The target was the Ribonucleases P/MRP subunit Pop8-like domain-containing protein.

Target sequence: MQTTFLKAENFYFRLKVAPPTKNDLAIRKTIADALSQSFGQTSAATFLDILWTSEDGKECVIRVQRGDATKVAAALASWKELPRLSVSNESAFLPSILPTNGGL

Starting nanobody, numbered sequentially rather than by an antibody scheme: DVQLVESGGGSVQAGGSLRLSCAASGKLFNVLEKGWFRQAPGKEREGVAAGDVDDGGTYYADSVKGRFTVSLDNAENTVYLQMNSLKPEDTALYYCAAITKVRASPIRSGIKFYWGQGTQVTVSS

The predicted pose of the binder on its target:
Amino acid sequence: MQTTFLKAENFYFRLKVAPPTKNDLAIRKTIADALSQSFGQTSAATFLDILWTSEDGKECVIRVQRGDATKVAAALASWKELPRLSVSNESAFLPSILPTNGGL
Amino acid sequence: DVQLVESGGGSVQAGGSLRLSCAASGKLFNVLEKGWFRQAPGKEREGVAAGDVDDGGTYYADSVKGRFTVSLDNAENTVYLQMNSLKPEDTALYYCAAITKVRASPIRSGIKFYWGQGTQVTVSS
């Protein structure tokens, strides 16, 4: 029997986005490109869930697997194309990085 | 219309225990986390504890680690908070919350909070 029940595996980043970008698919592509550039083409398939994009397009919150958090952070830090994505906050506890009123 | 209802609050002496319950009146979709927040007078609302509905993992604020335990009963749509070794600084209005993923627009992800009305916890020295 495989005992692969996962405990809390999620990790969350709040990102500043410049220039503003509302479209989830554009943000997803940027992160995939950043991962590919830093860690090779297969890294573009790293699990990524975009949870919230601010109405003005200046911020987003993403979810990754905890084991990928360092890789994702490094890829974003090395990414020099537009849009720039910079980590403003990070946590294993989603409510600590969300907008106070839920981000709708 | 889904409603969250807390119960189990009250007054206890420091060092005591309370167990809070939160039940949902119906099914929530795309739930990311269920958990507990609190707000003391004159302070901002803070996250206390949460459980991840997909993998059963838990997360706790530093101020409550080792004293509070969150648990989920997904079959009963219920989340619990066991609070042990209570201190006067734990005095607050405790809110149950569920955090869901939604579409804010065809191209933009959003989140929605469902909030309970709150249950008062008072810890006297």

Nothing here was measured; all structures and binding effects are computational predictions.

## Mutant 1: R108→D

R108→D in CDR3 gave a binder predicted to be far looser than the reference, meaning the best design so far, initially the starting nanobody. The arginine had rested against target K22, T53, S54 and E55 and hydrogen-bonded to the T53 backbone. With aspartate, no reliable complex emerged. A long, positive side chain probably suited the neighbourhood of acidic E55.

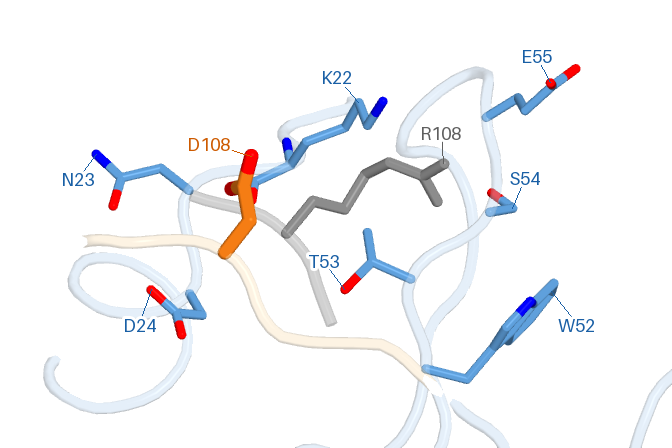
R108→D beside target K22, T53, S54 and E55, with the old side chain gray, the new one orange and target residues blue. Dashes in these pictures mark polar contacts in a single prediction; the text follows the consensus of the predictions, so the two can differ.

## Mutant 2: G110→L

With G110→L in CDR3, the binder was predicted to hold the target less avidly. Glycine had only grazed target L51, W52 and L104, and leucine did little more. Binder R108 lost its packing on target T53 and E55 and approached the like-charged K22. Despite gains elsewhere, the added bulk seemed to disturb the loop.

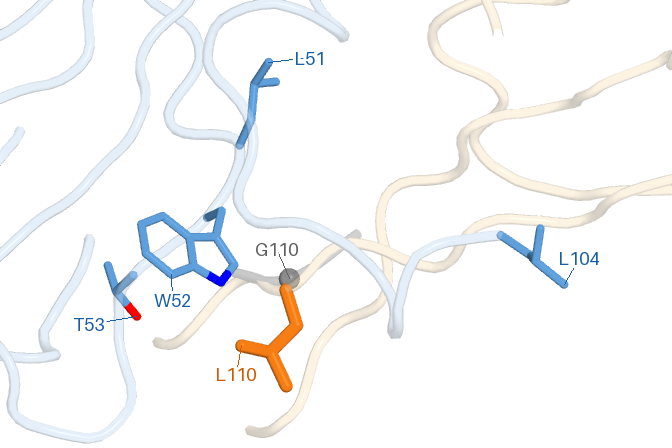
G110→L near target L51, W52, T53 and L104.

## Mutant 3: V53→I and R108→H

Modelling suggested that V53→I in CDR2, together with R108→H, greatly hindered recognition. Binder V53 had made no lasting contact, whereas R108 had lain along target T53 to E55. The mutant could not be placed with confidence. Losing arginine was the likelier cause, although neither swap was tested alone.

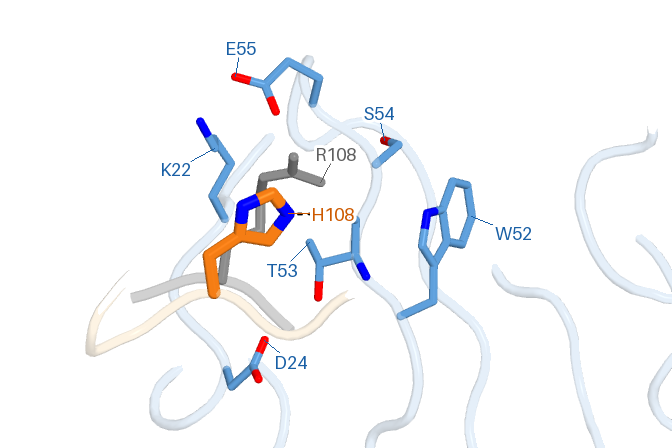
R108→H beside target K22, T53, S54 and E55.

## Mutant 4: S109→V and G110→H

There was reason to expect much weaker binding from S109→V with G110→H. Binder S109 had hydrogen-bonded to target D24 and the backbones of I50 and T53, and the mutant had no dependable binding mode. Valine lacks serine's hydroxyl and histidine adds bulk, so either swap could have been responsible.

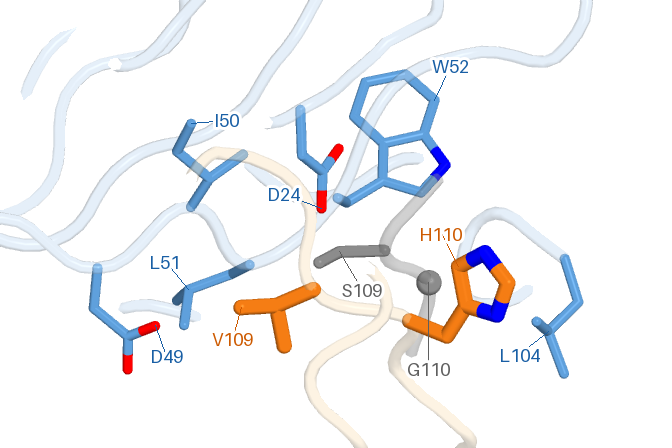
S109→V and G110→H laid onto the earlier design's pose, near target D24, I50, L51 and W52.

## Mutant 5: G57→I and G110→M

Predicted affinity decreased following G57→I in CDR2 and G110→M. Isoleucine reached target E9, where glycine had only skimmed K7, while methionine merely brushed target L51. Binder R108 lost target E55, and binder S109 lost its packing on L51. That echoed G110→L, though the two swaps' effects were not separated.

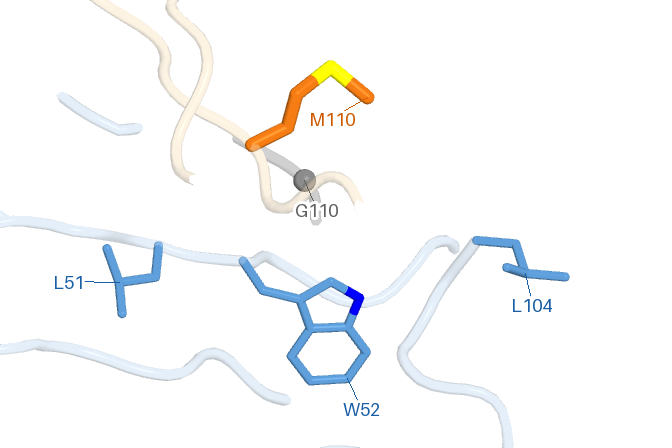
G110→M near target L51, W52 and L104.

## Mutant 6: Y59→W

Y59→W in CDR2 came out far looser than the reference in the prediction. Tyrosine had lain against target A92 and F93, but tryptophan yielded no trustworthy complex. Its double ring may have been too large for that spot.

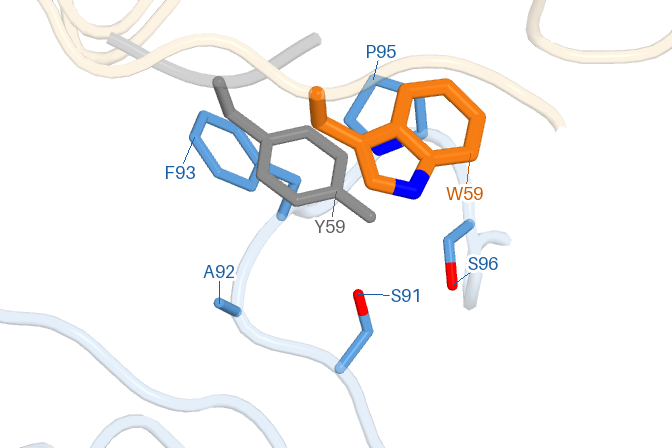
Y59→W beside target A92, F93 and P95.

## Mutant 7: L32→R

With L32→R in CDR1, the binder was expected to bind much less avidly. Leucine had nestled against target L51 and L94, and the mutant found no convincing placement. This greasy patch plausibly required leucine's shape, and a positive charge near target R63 may have added to the mismatch.

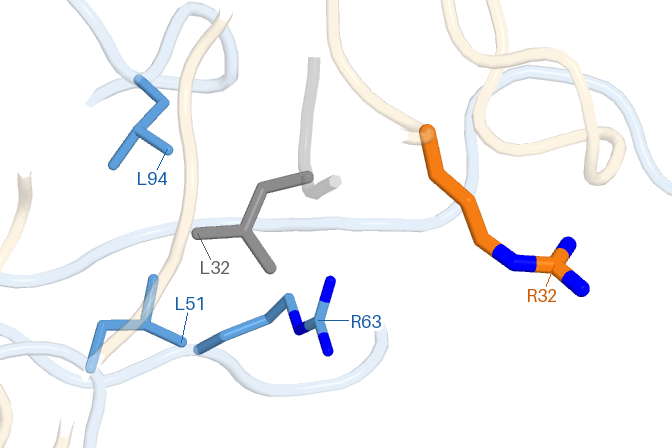
L32→R laid onto the earlier design's pose, with target L51, R63 and L94.

## Mutant 8: F113→W

The model suggested that F113→W in CDR3 enhanced recognition. Phenylalanine had touched target L98 and G102. Tryptophan kept L98, traded G102 for P95 and hydrogen-bonded to the target's P99 backbone. Its broader ring and its NH donor, which phenylalanine lacks, probably both helped. This mutant became the reference.

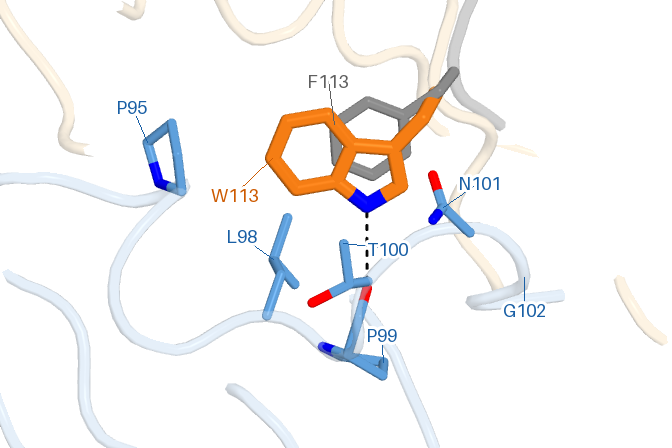
F113→W among target P95, L98, P99 and G102.

## Mutant 9: Y59→F

Y59→F was expected to make binding neither stronger nor weaker. Both rings sat against target F93, so the hydroxyl appeared dispensable. Taken with the tryptophan result, this pointed to a preference for a single aromatic ring. The reference kept tyrosine.

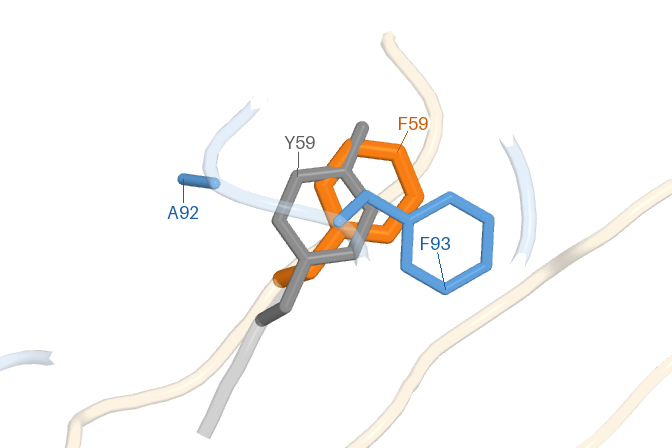
Y59→F beside target A92 and F93.

## Mutant 10: G56→W

Computed affinity was roughly maintained following G56→W in CDR2. Glycine had lightly touched target K7 through N10, and tryptophan made no persistent contact. The large ring was apparently tolerated without contributing anything, and it was not carried forward.

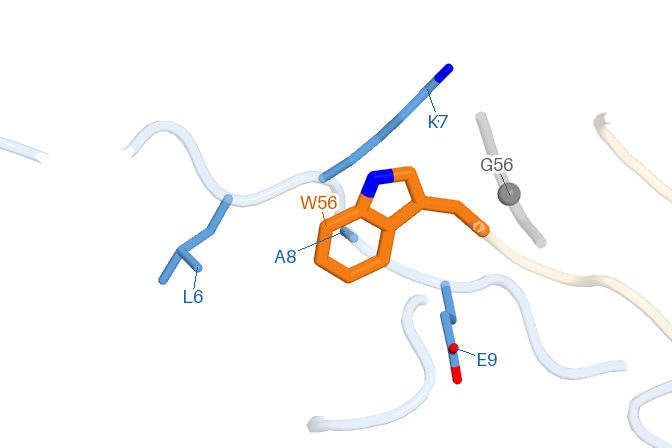
G56→W near target K7, A8 and E9, with the old binder laid onto the new pose.

## Mutant 11: T58→P and R108→W

Pairing T58→P in CDR2 with R108→W gave a far looser binder in the model. Neither residue at binder position 58 engaged the target. Tryptophan retained target K22 and T53 but lost E55. Binder R103 lost its salt bridge to target D24, binder S109 its backbone hydrogen bond to the same residue, and binder D52 its bond to target N10. The missing arginine fitted earlier results, but proline could also have distorted CDR2.

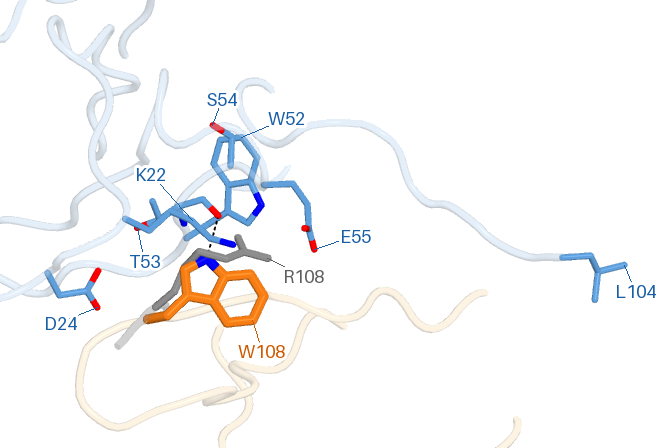
R108→W beside target K22, D24, T53 and E55.

## Mutant 12: G110→Q

With G110→Q, the modelled binder held the target less avidly. Unlike glycine, glutamine packed against target W52 and hydrogen-bonded to it and to the T53 backbone. However, binder R108 again lost target E55, as it had with leucine and methionine here. A side chain at this position seemed to cost the loop more than new contacts repaid.

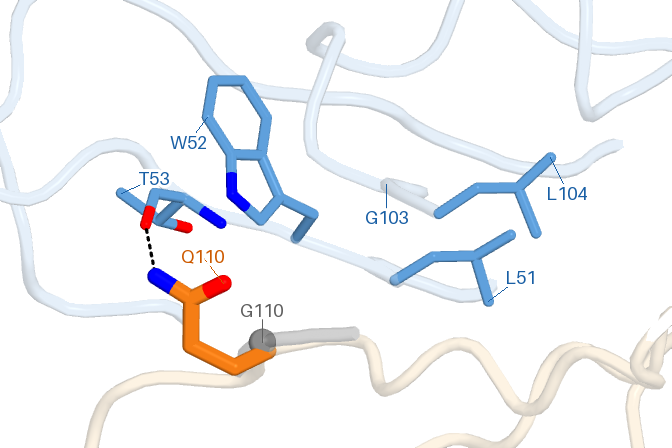
G110→Q near target L51, W52 and T53.

## Mutant 13: V102→W and A104→L

The calculations suggested that V102→W with A104→L, both in CDR3, severely hindered recognition. Binder V102 had only grazed target L104, and binder A104 had no steady partner, yet the mutant gave no reliable complex. Those sparse contacts did not explain the result.

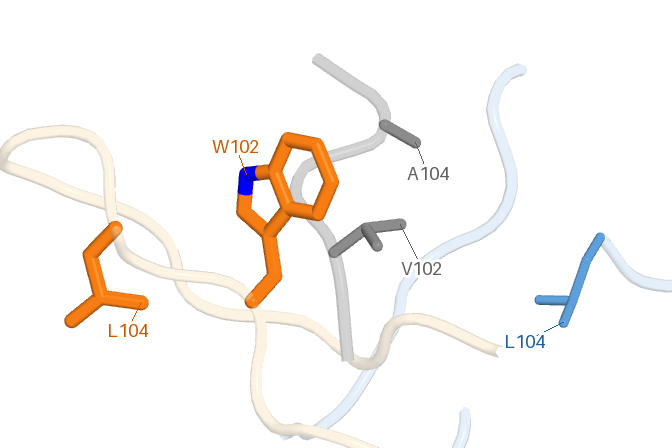
V102→W and A104→L near target L104.

## Mutant 14: L32→A

Much weaker binding was to be expected from L32→A. Leucine had spanned target L51 and L94, and with alanine the binding mode became uncertain. Since alanine adds neither charge nor bulk, the lost hydrophobic packing itself probably mattered.

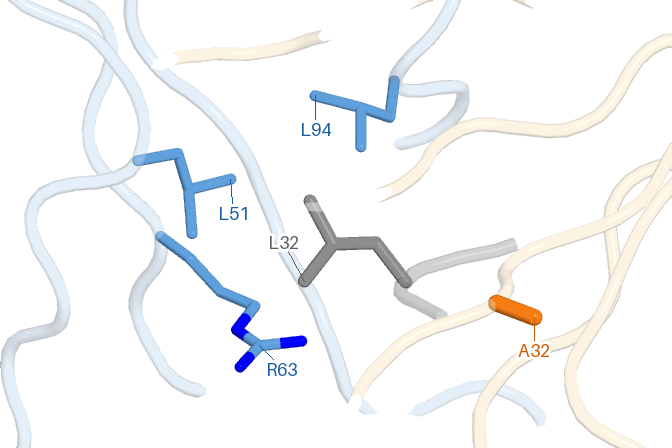
L32→A laid onto the earlier design's pose, with target L51, R63 and L94.

## Mutant 15: L32→F

Predicted affinity fell sharply following L32→F. Phenylalanine still touched target L51 and L94 and also reached R63, while the binder's framework residue F37 lost target F93. These contacts alone hardly explained so large a drop. Alongside the arginine and alanine results, it suggested that the site needed leucine's size and shape as well as its hydrophobicity.

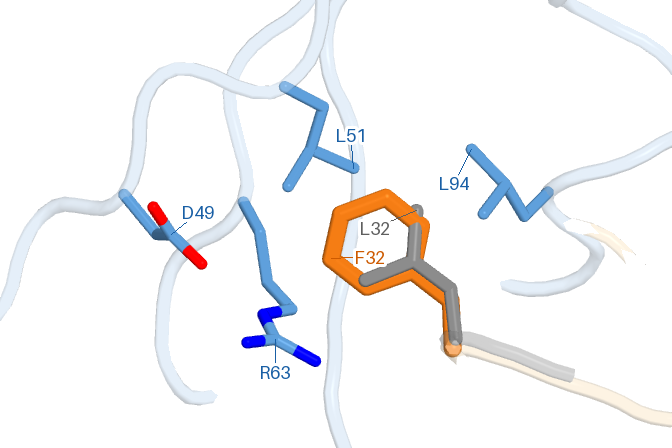
L32→F among target D49, L51, R63 and L94.

## Mutant 16: D55→T

D55→T in CDR2 produced a binder predicted to be tighter than the reference. Aspartate had lacked a steady partner, whereas threonine settled against target A8. Binder D52 gained a hydrogen bond to target Y12, and binder K101 and I111 picked up target L51, although binder F37 lost target F93. Removing a charge from this acidic loop may have helped it sit near target E9. The swap joined W113 in the reference.

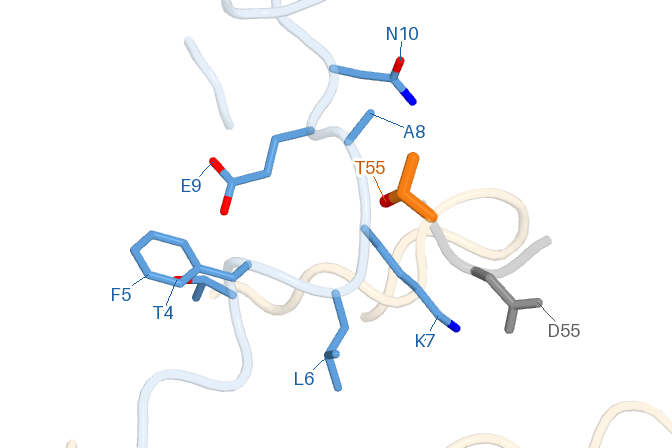
D55→T near target K7, A8, E9 and N10.

## Mutant 17: K101→N

With K101→N in CDR3, far less avid binding was predicted. Lysine had formed a salt bridge with target D49, hydrogen-bonded to the I50 backbone and leaned on L51. The mutant could not be positioned reliably. Short, neutral asparagine presumably supplied neither the reach nor the charge.

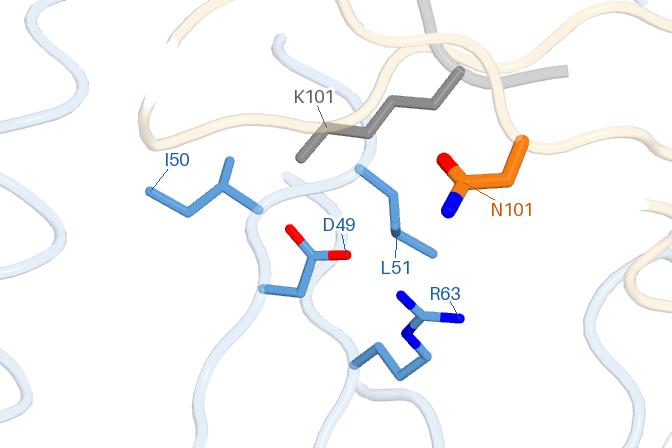
K101→N beside target D49, I50, L51 and R63.

## Mutant 18: E33→Y and T58→L

Modelling suggested that E33→Y in CDR1, combined with T58→L, enhanced recognition. Glutamate had touched only target L94. Tyrosine covered target F93, L94 and P95 and hydrogen-bonded to Y12, a good match for a hydrophobic surface with a polar edge. Meanwhile, binder F37 lost target P95, and binder K101 lost its bond to the target's I50 backbone. Binder position 58 still made no steady contact, so tyrosine was the likelier contributor, though it was never tested alone. Both swaps were kept.

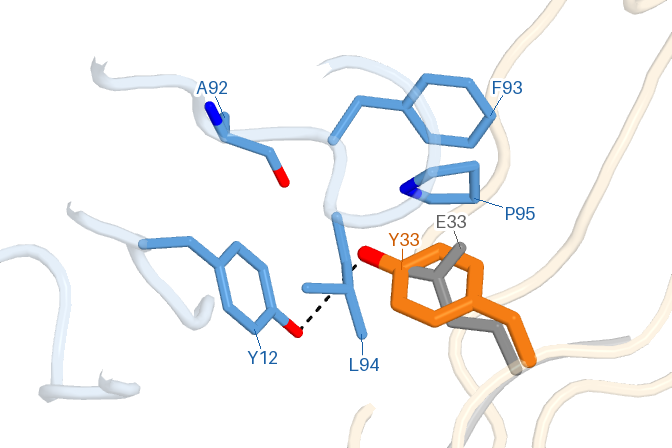
E33→Y among target Y12, F93, L94 and P95.

## The resulting design and the target's preferences

Mutant 18 was the overall best, carrying E33→Y, D55→T, T58→L and F113→W. It was predicted to bind far better than the start, with a confidently modelled interface.

Final sequence: DVQLVESGGGSVQAGGSLRLSCAASGKLFNVLYKGWFRQAPGKEREGVAAGDVDTGGLYYADSVKGRFTVSLDNAENTVYLQMNSLKPEDTALYYCAAITKVRASPIRSGIKWYWGQGTQVTVSS

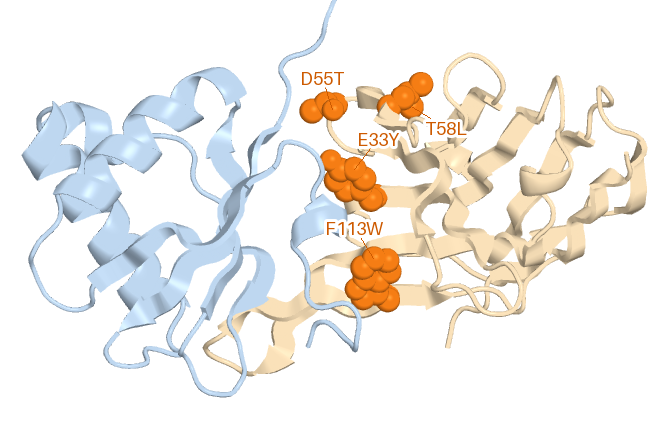
The whole final complex, with the target pale blue, the binder pale orange and side chains that differ from the start as orange spheres.

The predictions favored well-fitted hydrophobic side chains over target L51 and the stretch from F93 to L98. On the binder, that meant leucine at 32, a single aromatic ring at 59, tryptophan at 113 and probably tyrosine at 33, supported by I99 and I111.

They also favored preserving the polar anchors: binder K101 against target D49, binder R108 along target T53 to E55, and probably binder S109 against target D24 and nearby backbone. In CDR2, neutral threonine was preferred to aspartate at 55, close to where binder D52 bonded to target N10 and Y12.

The changes to avoid, by these predictions, were resizing or charging binder L32, enlarging Y59, removing the positive charge at 101 or 108, and adding bulk at 102 and 104 together. Binder position 110, whose backbone bonded to target L51 in the final model, was best left as glycine, even when a replacement offered extra contacts.